# Substitutions in a nanobody directed at phosphoglycolate phosphatase

This site on phosphoglycolate phosphatase mixes exposed tryptophans and aliphatic side chains with many charged groups. A binder must cover the nonpolar surface without stripping water from charges that it cannot pair. All structures here are computed, and every binding outcome is inferred from them rather than measured.

Target sequence: MAGMSSQSAPSPAAATEPGLAADAGSHTVTVGFDLDMTLIDSRLGIKATYEALSARTGAYIDVDLAITRLGPPLEQELVHWFPDERIEEMGELYRELYPEYAIGPTPAMTGAREAIEAVRRAGGRAIVVTAKHEPNAKLHLSHLGIEADAVIGWLWAEAKAEALREYGATVYVGDHTGDVRGARTAGALSVAVATGPCAADELLTAGADVVLDDLTAFPAWLAGHMDGRTDMSGRSDVDGRTDMGGRTATAG

Starting nanobody: QVQLQESGGGLVQPGGSLRLSCAASGFTFSKRNMYWVRQAPEKGLEWVSTIRFIDGKTYYKESVKGRFTVSRDNAKNTLYLQMNSLKPEDAAQYYCATGYGFHDSIESLYRGQGTQVTVSS

Predicted complex (target, then binder):
């Protein structure tokens, strides 16, 4: 389990492919992805889970209102609908219901499958690093047929950097300023997508190196990024000219 | 109903040690990931350490790795942070935290009132 991070390739890849070893590293690239609002549109599943909780308990929950308040912890939302003495019980019931009700209605974000495939086609690894409950993250990905080389949950913002370093990720893709901070803390390129609550300007101000409208632009960006890296066997490092179809952060 | 009470802060000299404790109640502690976060003057809230309930794996902010150790005692519903080789930049209000949020934001974690750590000569 003890992998190296930063710029060196960790030995987490038990690569049996001679071609990967011949490329002077364990993989050509390791790209980390956030999950909620980056690879999956989690709002529909959360709504379905609140609907199930309401049905199971007989309690009224204004689910359309509840899903407008997804920032605070679950228990803080539950106090609007249940007596204080039942909040822990209801939180546990919500978590029990989630895998049955949330997985099916949750779609992939536009371009998500193509982005993962682009990493694999480049000879790289795609990992998922997310704040989300790790078993549920794995269920979502399995349901959607999205294959990730590793899934690490329950990591927020800068804490994501430790997983990124452990797996040797040099690129991190996310929709939130916390993802930008996680990437920068790890020394990875921050490739932000404007698909969640954060506007493109907000992501740039937080320090994103690249901002894409959504993941449909990621394969072309990655191809340009990889060409710069391959072409560098006698040249200077990549400086940020690798985005195609995205907006490049000018503050480096 | 979730209650977290931090203690063990204080004034130490650079190079000194402190052990922080966090008493938890109102939830099933053994089934929750626990976190330490901190806030220094004029800085935002920053993550310090994670301990996972399912496998006990720990994560640390790079600047504290090797100096801080997070641990938990599920029988006592208590989270600990052993802080060794303290530096002036470690001075902050320290909070234990937990949560099940949908946002990728440290602010989505429930946290207690905090305990102050001051490092000065």
């Amino acid at each position: 389990m003890a992998g190296m991070s930063s710029q060196s390739a960790p030995s987490p890849a038990a690569a049996t492919e001679p071609g990967l070893a011949a490329d002077a590293g364990s993989h050509t690239v390791t790209v980390g992805f956030d999950l909620d609002m980056t690879l999956i549109d989690s709002r529909l599943g959360i709504k379905a889970t609140y609907e199930a909780l309401s049905a199971r308990t007989g309690a009224y929950i204004d689910v359309d209102l509840a899903i407008t308040r997804l920032g605070p912890p679950l228990e803080q939302e539950l106090v609007h609908w249940f007596p204080d003495e039942r909040i822990e019980e209801m939180g546990e019931l919500y978590r029990e219901l989630y895998p049955e009700y949330a997985i099916g209605p949750t779609p992939a974000m536009t371009g998500a499958r193509e982005a993962i495939e682009a990493v694999r086609r480049a000879g790289g690894r795609a990992i998922v690093v997310t704040a989300k409950h790790e078993p549920n993250a794995k269920l979502h990905l399995s349901h959607l047929g999205i294959e990730a080389d590793a899934v690490i949950g329950w990591l927020w913002a800068e804490a994501k950097a430790e997983a990124l370093r452990e797996y040797g990720a040099t690129v991190y893709v996310g929709d939130h300023t916390g993802d930008v901070r996680g990437a920068r803390t790890a020394g990875a390129l921050s490739v932000a997508v404007a698909t969640g609550p954060c506007a493109a300007d907000e992501l740039l101000t937080a320090g994103a190196d690249v901002v894409l409208d959504d993941l449909t632009a990621f394969p072309a960006w990655l191809a340009g990024h990889m060409d710069g890296r391959t072409d560098m066997s006698g040249r200077s490092d990549v400086d940020g000219r690798t985005d195609m179809g995205g907006r490049t952060a000018t503050a480096g | 109903q979730v209650q977290l009470q931090e203690s063990g802060g204080g004034l130490v000299q650079p190079g000194g040690s402190l052990r922080l404790s966090c008493a938890a109640s109102g939830f099933t502690f053994s089934k929750r990931n626990m976190y330490w976060v901190r806030q220094a003057p004029e800085k935002g809230l920053e993550w310090v350490s994670t301990i996972r309930f399912i496998d006990g794996k720990t994560y640390y902010k790079e600047s504290v790795k090797g100096r801080f150790t997070v641990s938990r005692d599920n029988a006592k519903n208590t989270l600990y942070l052993q802080m060794n080789s303290l530096k002036p930049e470690d001075a902050a209000q320290y909070y234990c935290a937990t949560g099940y949020g949908f946002h990728d934001s440290i602010e989505s974690l429930y946290r207690g009132q905090g305990t102050q750590v001051t490092v000065s000569s």

Numbering is sequential along each chain, not by an antibody scheme. Each round alters the parent, the best binder so far.

## Round 1: Phe53Tyr + Gly99Asp + His103Ser

In the binder, Phe53 of CDR2 rests on target Trp154. In CDR3, Gly99 grazes target Trp156, while His103 meets target Leu70 and Gly71 and hydrogen-bonds through its backbone to Trp156. The predicted call is better, and this variant becomes the parent.

Tyr53 and Ser103 keep their tryptophan contacts, and Asp99 now lies against target Trp156. Fuller coverage of that ring may help, but other CDR3 contacts shift too, and no substitution is isolated.

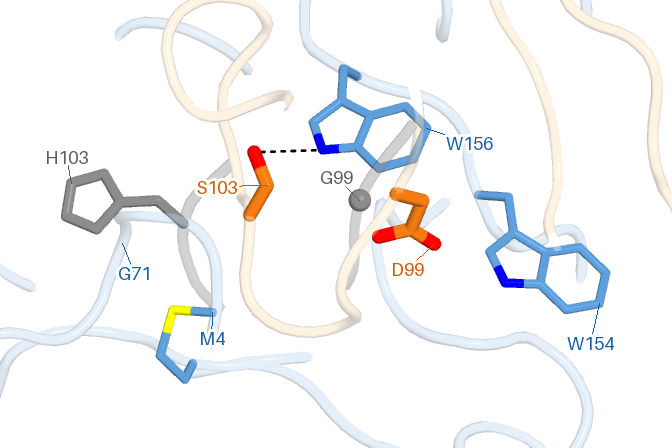
His103Ser and Gly99Asp, with the old binder laid onto the new pose, old side chains gray, new ones orange, and target Gly71, Trp154 and Trp156 blue. Only one of the repeated predictions is pictured each time, with dashes for its possible hydrogen bonds; the description keeps to bonds found in a majority of the models.

## Round 2: Asp99Ile + Tyr100Pro + Ser103His

Binder Asp99 and Ser103 contact target Trp156, and Tyr100 lies across target Leu74, Glu75 and Arg95. The variant is modelled to bind far worse.

No reliable complex emerges, so contacts cannot explain the loss. Together, the substitutions may reshape CDR3.

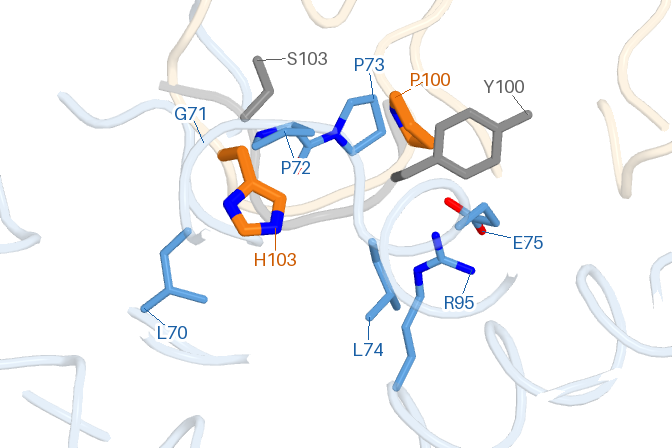
Ser103His and Tyr100Pro, with target Leu70 through Glu75 and Arg95.

## Round 3: Asn33Trp + Phe102Val + Ser103Phe

Asn33 of CDR1 touches target Trp154, and the Ser103 backbone bonds to target Trp156. Binder Phe102 occupies a pocket formed by target Ile46, Leu74 and Tyr94. The substitutions greatly reduce predicted affinity.

The binder cannot be placed with confidence. Valine may underfill the pocket, or the added rings may crowd their neighbours.

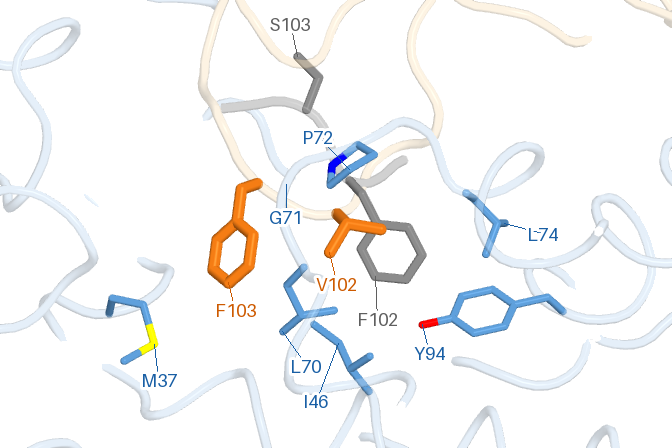
Phe102Val and Ser103Phe, with target Ile46, Leu70, Leu74 and Tyr94.

## Round 4: Phe27Glu + Tyr53Phe + Ser105Thr

Phe27 of CDR1 skims target Glu88, Tyr53 rests on target Trp154, and Ser105 of CDR3 grazes target Trp156. When all three change, the computed outcome for binding is a decline.

Glu27 has no lasting partner, Phe53 stays on the tryptophan, and Thr105 makes only glancing contacts. The missing hydroxyl or a new acid near target Glu88 could be responsible.

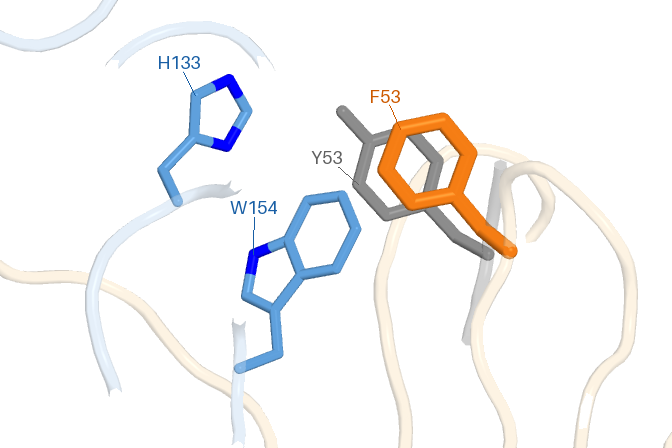
Tyr53Phe, with target His133 and Trp154.

## Round 5: Arg52Val + Ser108Phe + Leu109Trp

Arg52 of CDR2 forms a salt bridge with target Glu134 and leans on Trp154. In CDR3, Ser108 bonds to the backbone of target Gly71, and Leu109 touches target Trp156. Predicted affinity turns out far lower.

No dependable pose results. Valine cannot supply arginine's charge or reach, although the bulkier CDR3 residues may also interfere.

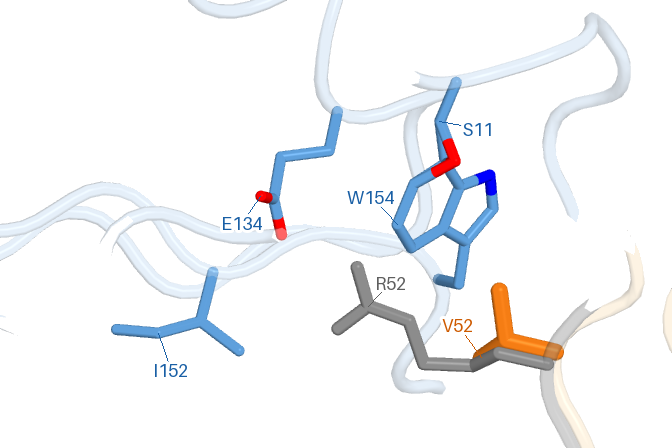
Arg52Val, with target Glu134, Ile152 and Trp154.

## Round 6: Asn33Pro + Ile54Asp + Tyr100Pro

Binder Asn33 and Ile54 both touch target Trp154, while Tyr100 spans target Leu74, Glu75 and Arg95. Modelled binding strength seems higher than for the parent, and all three substitutions are carried forward.

Pro33 and Asp54 remain on target Trp154, and Pro100 switches to target Trp156. Proline restricts the backbone and may preorganize these loops, perhaps offsetting the repulsion between Asp54 and target Glu134. Tyr100Pro also appears in round 2, so that loss probably depends on its companions.

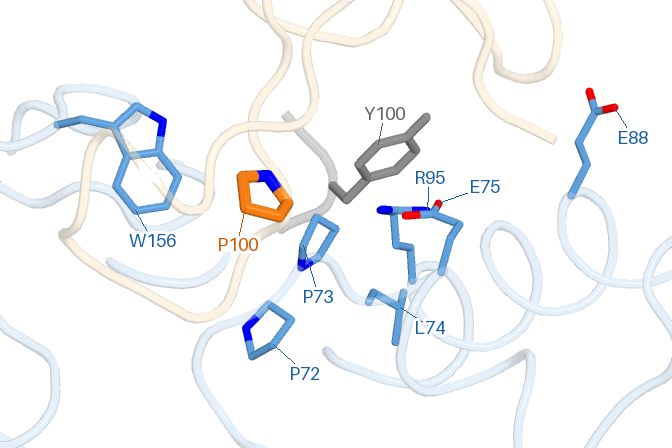
Tyr100Pro, with target Leu74, Glu75, Arg95 and Trp156.

## Round 7: Arg52Leu + Pro100Met + Ser108Gly

In the new parent, Arg52 pairs with target Glu134, Pro100 sits on target Trp156, and Ser108 brushes target Gly71 and Pro73. The computed call is far worse.

The model gives no trustworthy placement. Leucine cannot form the salt bridge, and methionine and glycine may loosen CDR3.

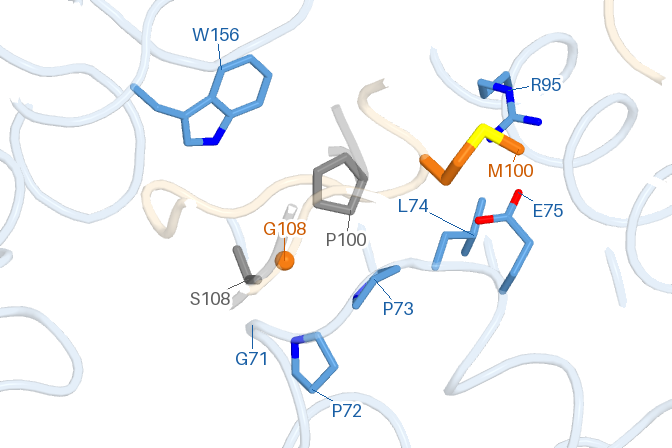
Pro100Met and Ser108Gly, with target Gly71, Pro73 and Trp156.

## Round 8: Pro33Ser + Tyr53Phe + Asp99Ile

Binder Pro33 and Tyr53 lie against target Trp154, which Asp99 only just reaches. This variant is predicted to bind much worse.

Its pose is too uncertain to interpret. Asp99Ile again accompanies a large loss, suggesting that a branched hydrophobe suits the base of CDR3 poorly.

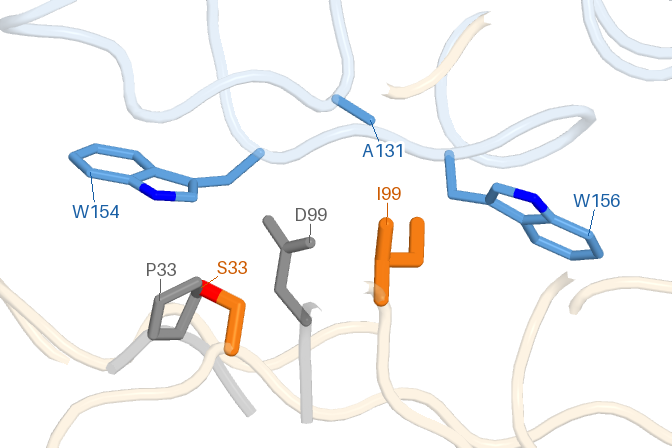
Asp99Ile and Pro33Ser, with target Ala131, Trp154 and Trp156.

## Round 9: Pro33Ser + Pro100Ser + Phe102Tyr

The binder's Pro33 and Pro100 cover target Trp154 and Trp156, respectively, and Phe102 nestles among target Ile46, Leu70, Gly71, Leu74 and Tyr94. The substitutions sharply reduce expected affinity.

Ser33 keeps its partner, but Ser100 moves to target Pro73. Tyr102 hydrogen-bonds to target Tyr50 and loses contact with Tyr94. The new bond may not repay the cost of burying a hydroxyl and freeing both loops.

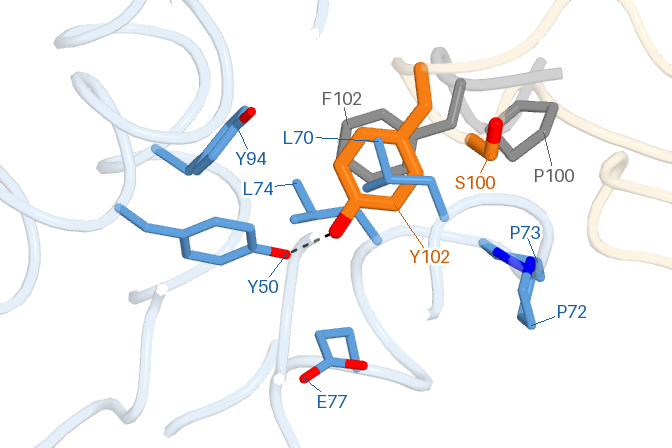
Phe102Tyr and Pro100Ser, with target Tyr50, Pro73, Leu74 and Tyr94.

## Round 10: Tyr35Trp + Gly101Met + Asp104Met

Tyr35 of CDR1 touches both target tryptophans and bonds to the Trp154 backbone. In CDR3, Gly101 has no stable partner, whereas Asp104 pairs with target Lys160 and bonds to the Ala157 backbone, despite nearby target Asp34 and Asp179. The predicted outcome of these changes is a decline in binding.

Trp35 retains only target Trp154, and Met104 only target His176. Met101 gains target Leu74 and Arg95, but this packing apparently cannot replace the lost polar bonds.

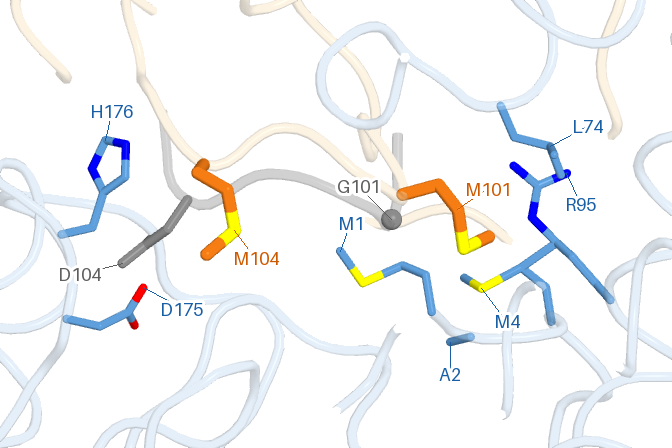
Asp104Met and Gly101Met, with target Leu74, Arg95 and His176.

## Round 11: Tyr53Phe + Pro100Phe + Ser103His

Binder Tyr53, Pro100 and Ser103 contact target Trp154, Trp156 and Gly71, respectively. Computed affinity turns out lower.

Phe53 keeps its contact, Phe100 turns to target Arg95, and His103 bonds to the backbone of target Gly71 and Pro72. Losing proline's rigidity and tryptophan contact may outweigh these additions.

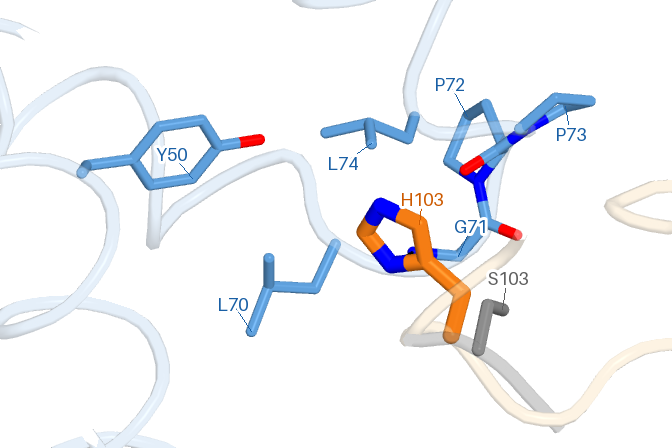
Ser103His, with the old binder laid onto the new pose and target Leu70 through Leu74.

## Round 12: Pro33Tyr + Phe102Gln + Asp104His

Binder Pro33 touches target Trp154, Phe102 fills the nonpolar pocket, and Asp104 pairs with target Lys160. Predicted binding strength seems far below the parent's.

No credible complex is obtained. Glutamine is probably too polar for the pocket, and histidine cannot replace the negative charge.

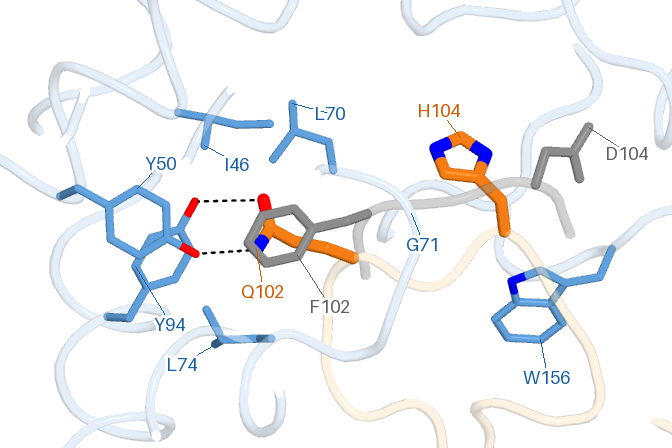
Phe102Gln and Asp104His, with target Ile46, Leu74, Tyr94 and Trp156.

## Round 13: Arg52Phe + Tyr59His + Tyr110Gln

In CDR2, Arg52 bridges to target Glu134, and Tyr59 lies on target Leu155 and Glu162. Tyr110 of CDR3 meets target Pro73. The modelled call is far worse.

The binding geometry is unresolved. Every replacement of Arg52 accompanies a large loss, which implicates its salt bridge without isolating it.

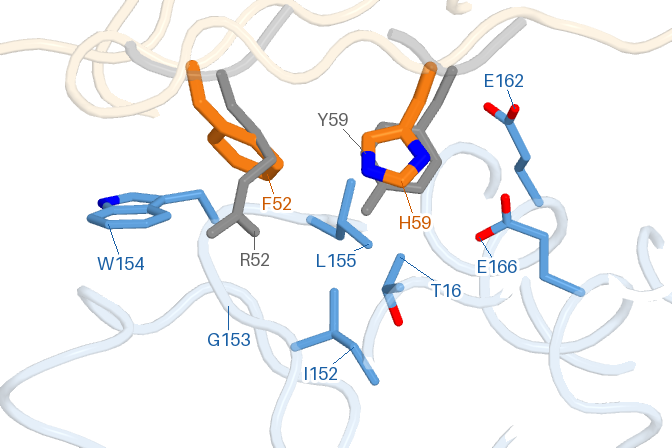
Tyr59His and Arg52Phe, with target Trp154, Leu155 and Glu162.

## Round 14: Asp54Ile + Asp99Ile + Pro100Phe

Binder Asp54 rests on target Trp154 near Glu134, Asp99 grazes the same ring, and Pro100 covers target Trp156. The variant is expected to bind far worse.

Ile54 keeps the ring contact without the repulsion, and Ile99 skims target Ala131. Phe100 shifts to target Pro73, Leu74 and Glu75, while binder Phe102 loses Leu74. A rearranged CDR3 may cost more than relieving the repulsion returns.

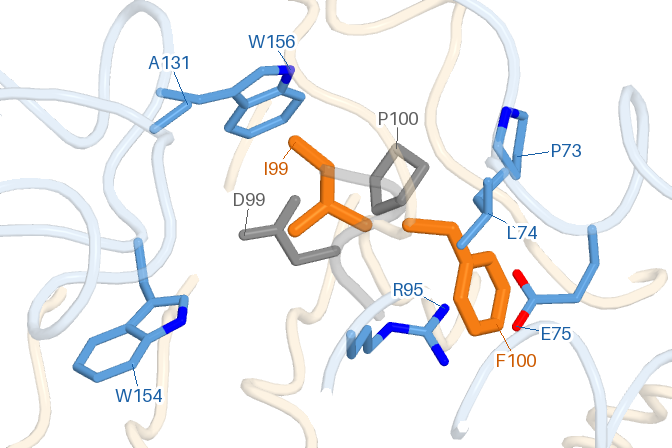
Pro100Phe and Asp99Ile, with target Pro73, Leu74, Glu75 and Ala131.

## Round 15: Tyr53Phe + Asp99Gly + Ser103His

Binder Tyr53 and, marginally, Asp99 contact target Trp154, while Ser103 meets target Gly71. Restoring the starting residues reduces predicted affinity.

Phe53 stays on the tryptophan, Gly99 brushes target Pro73, and His103 bonds to the backbone of target Leu70 and reaches His176 and Pro197. These contacts do not explain the decline, but the round 1 substitutions evidently still help as a set.

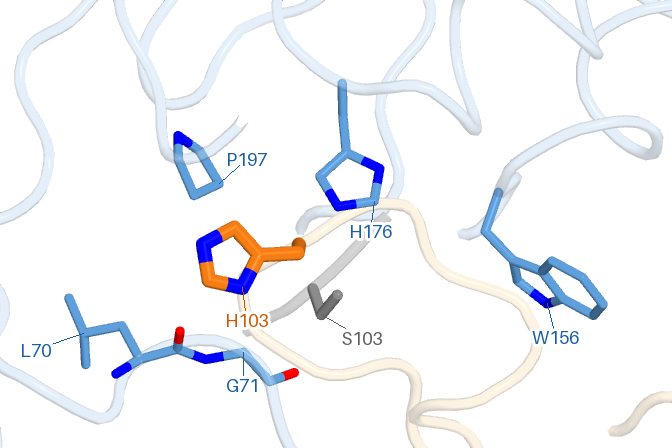
Ser103His, with target Leu70, Gly71, His176 and Pro197.

## Round 16: Phe102Trp + Ser105Ile + Ser108Thr

Binder Phe102 occupies the pocket, Ser105 skims target Trp156, and Ser108 brushes target Gly71 and Pro73. The computed outcome for binding is essentially no change, and the parent is retained.

Trp102 stays in the pocket, trading target Gly71 and Tyr94 for Tyr50, Pro73, Glu77 and a bond to the Pro72 backbone. Ile105 meets target His176, and Thr108 target Gly71. The pocket appears to accept a larger ring in this combination.

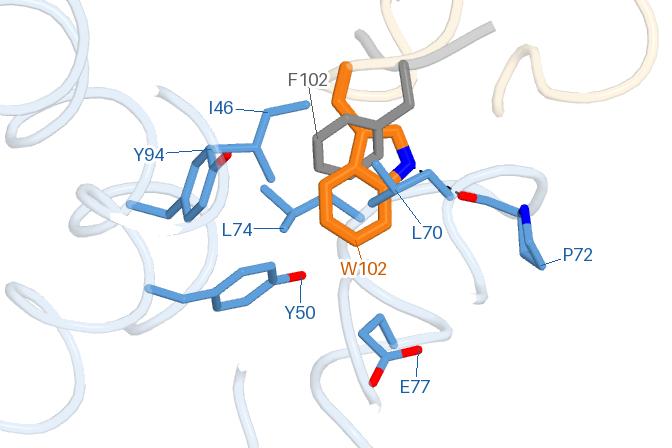
Phe102Trp, with target Ile46, Tyr50, Pro72 and Leu74.

## Asn33Pro + Phe53Tyr + Ile54Asp + Gly99Asp + Tyr100Pro + His103Ser

The best design combines rounds 1 and 6. It is predicted to bind far better than the starting nanobody, with moderate confidence in the modelled interface.

Final nanobody: QVQLQESGGGLVQPGGSLRLSCAASGFTFSKRPMYWVRQAPEKGLEWVSTIRYDDGKTYYKESVKGRFTVSRDNAKNTLYLQMNSLKPEDAAQYYCATDPGFSDSIESLYRGQGTQVTVSS

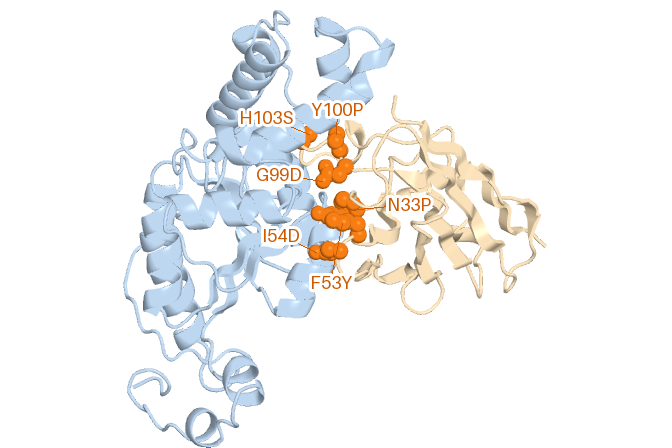
The final complex, with the target pale blue, the binder pale orange and side chains that differ from the start as orange spheres.

## What the target asks of a binder

Because substitutions come in groups, preferences at single positions remain inferences. The predictions favor enclosing both target tryptophans: Trp154 with binder Pro33, Tyr35, Arg52, Tyr53 and Asp54, and Trp156 with binder Tyr35, Pro100 and Leu109. They also favor a hydrophobic aromatic at binder position 102, phenylalanine or possibly tryptophan, in the pocket around target Ile46 and Leu74.

The favored designs pair binder Arg52 with target Glu134 and binder Asp104 with target Lys160. Binder Arg32, Lys57, Glu62 and Lys65 form further salt bridges whose importance is untested. Compact residues appear to suit the loops, with proline at 33 and 100, aspartate at 99 and serine at 103.

The predictions disfavor removing the charge at 52 or 104, isoleucine at 99, bulky rings at 103, and valine, glutamine or tyrosine at 102. Variants that add contacts while surrendering the prolines or these ion pairs are consistently predicted to bind worse.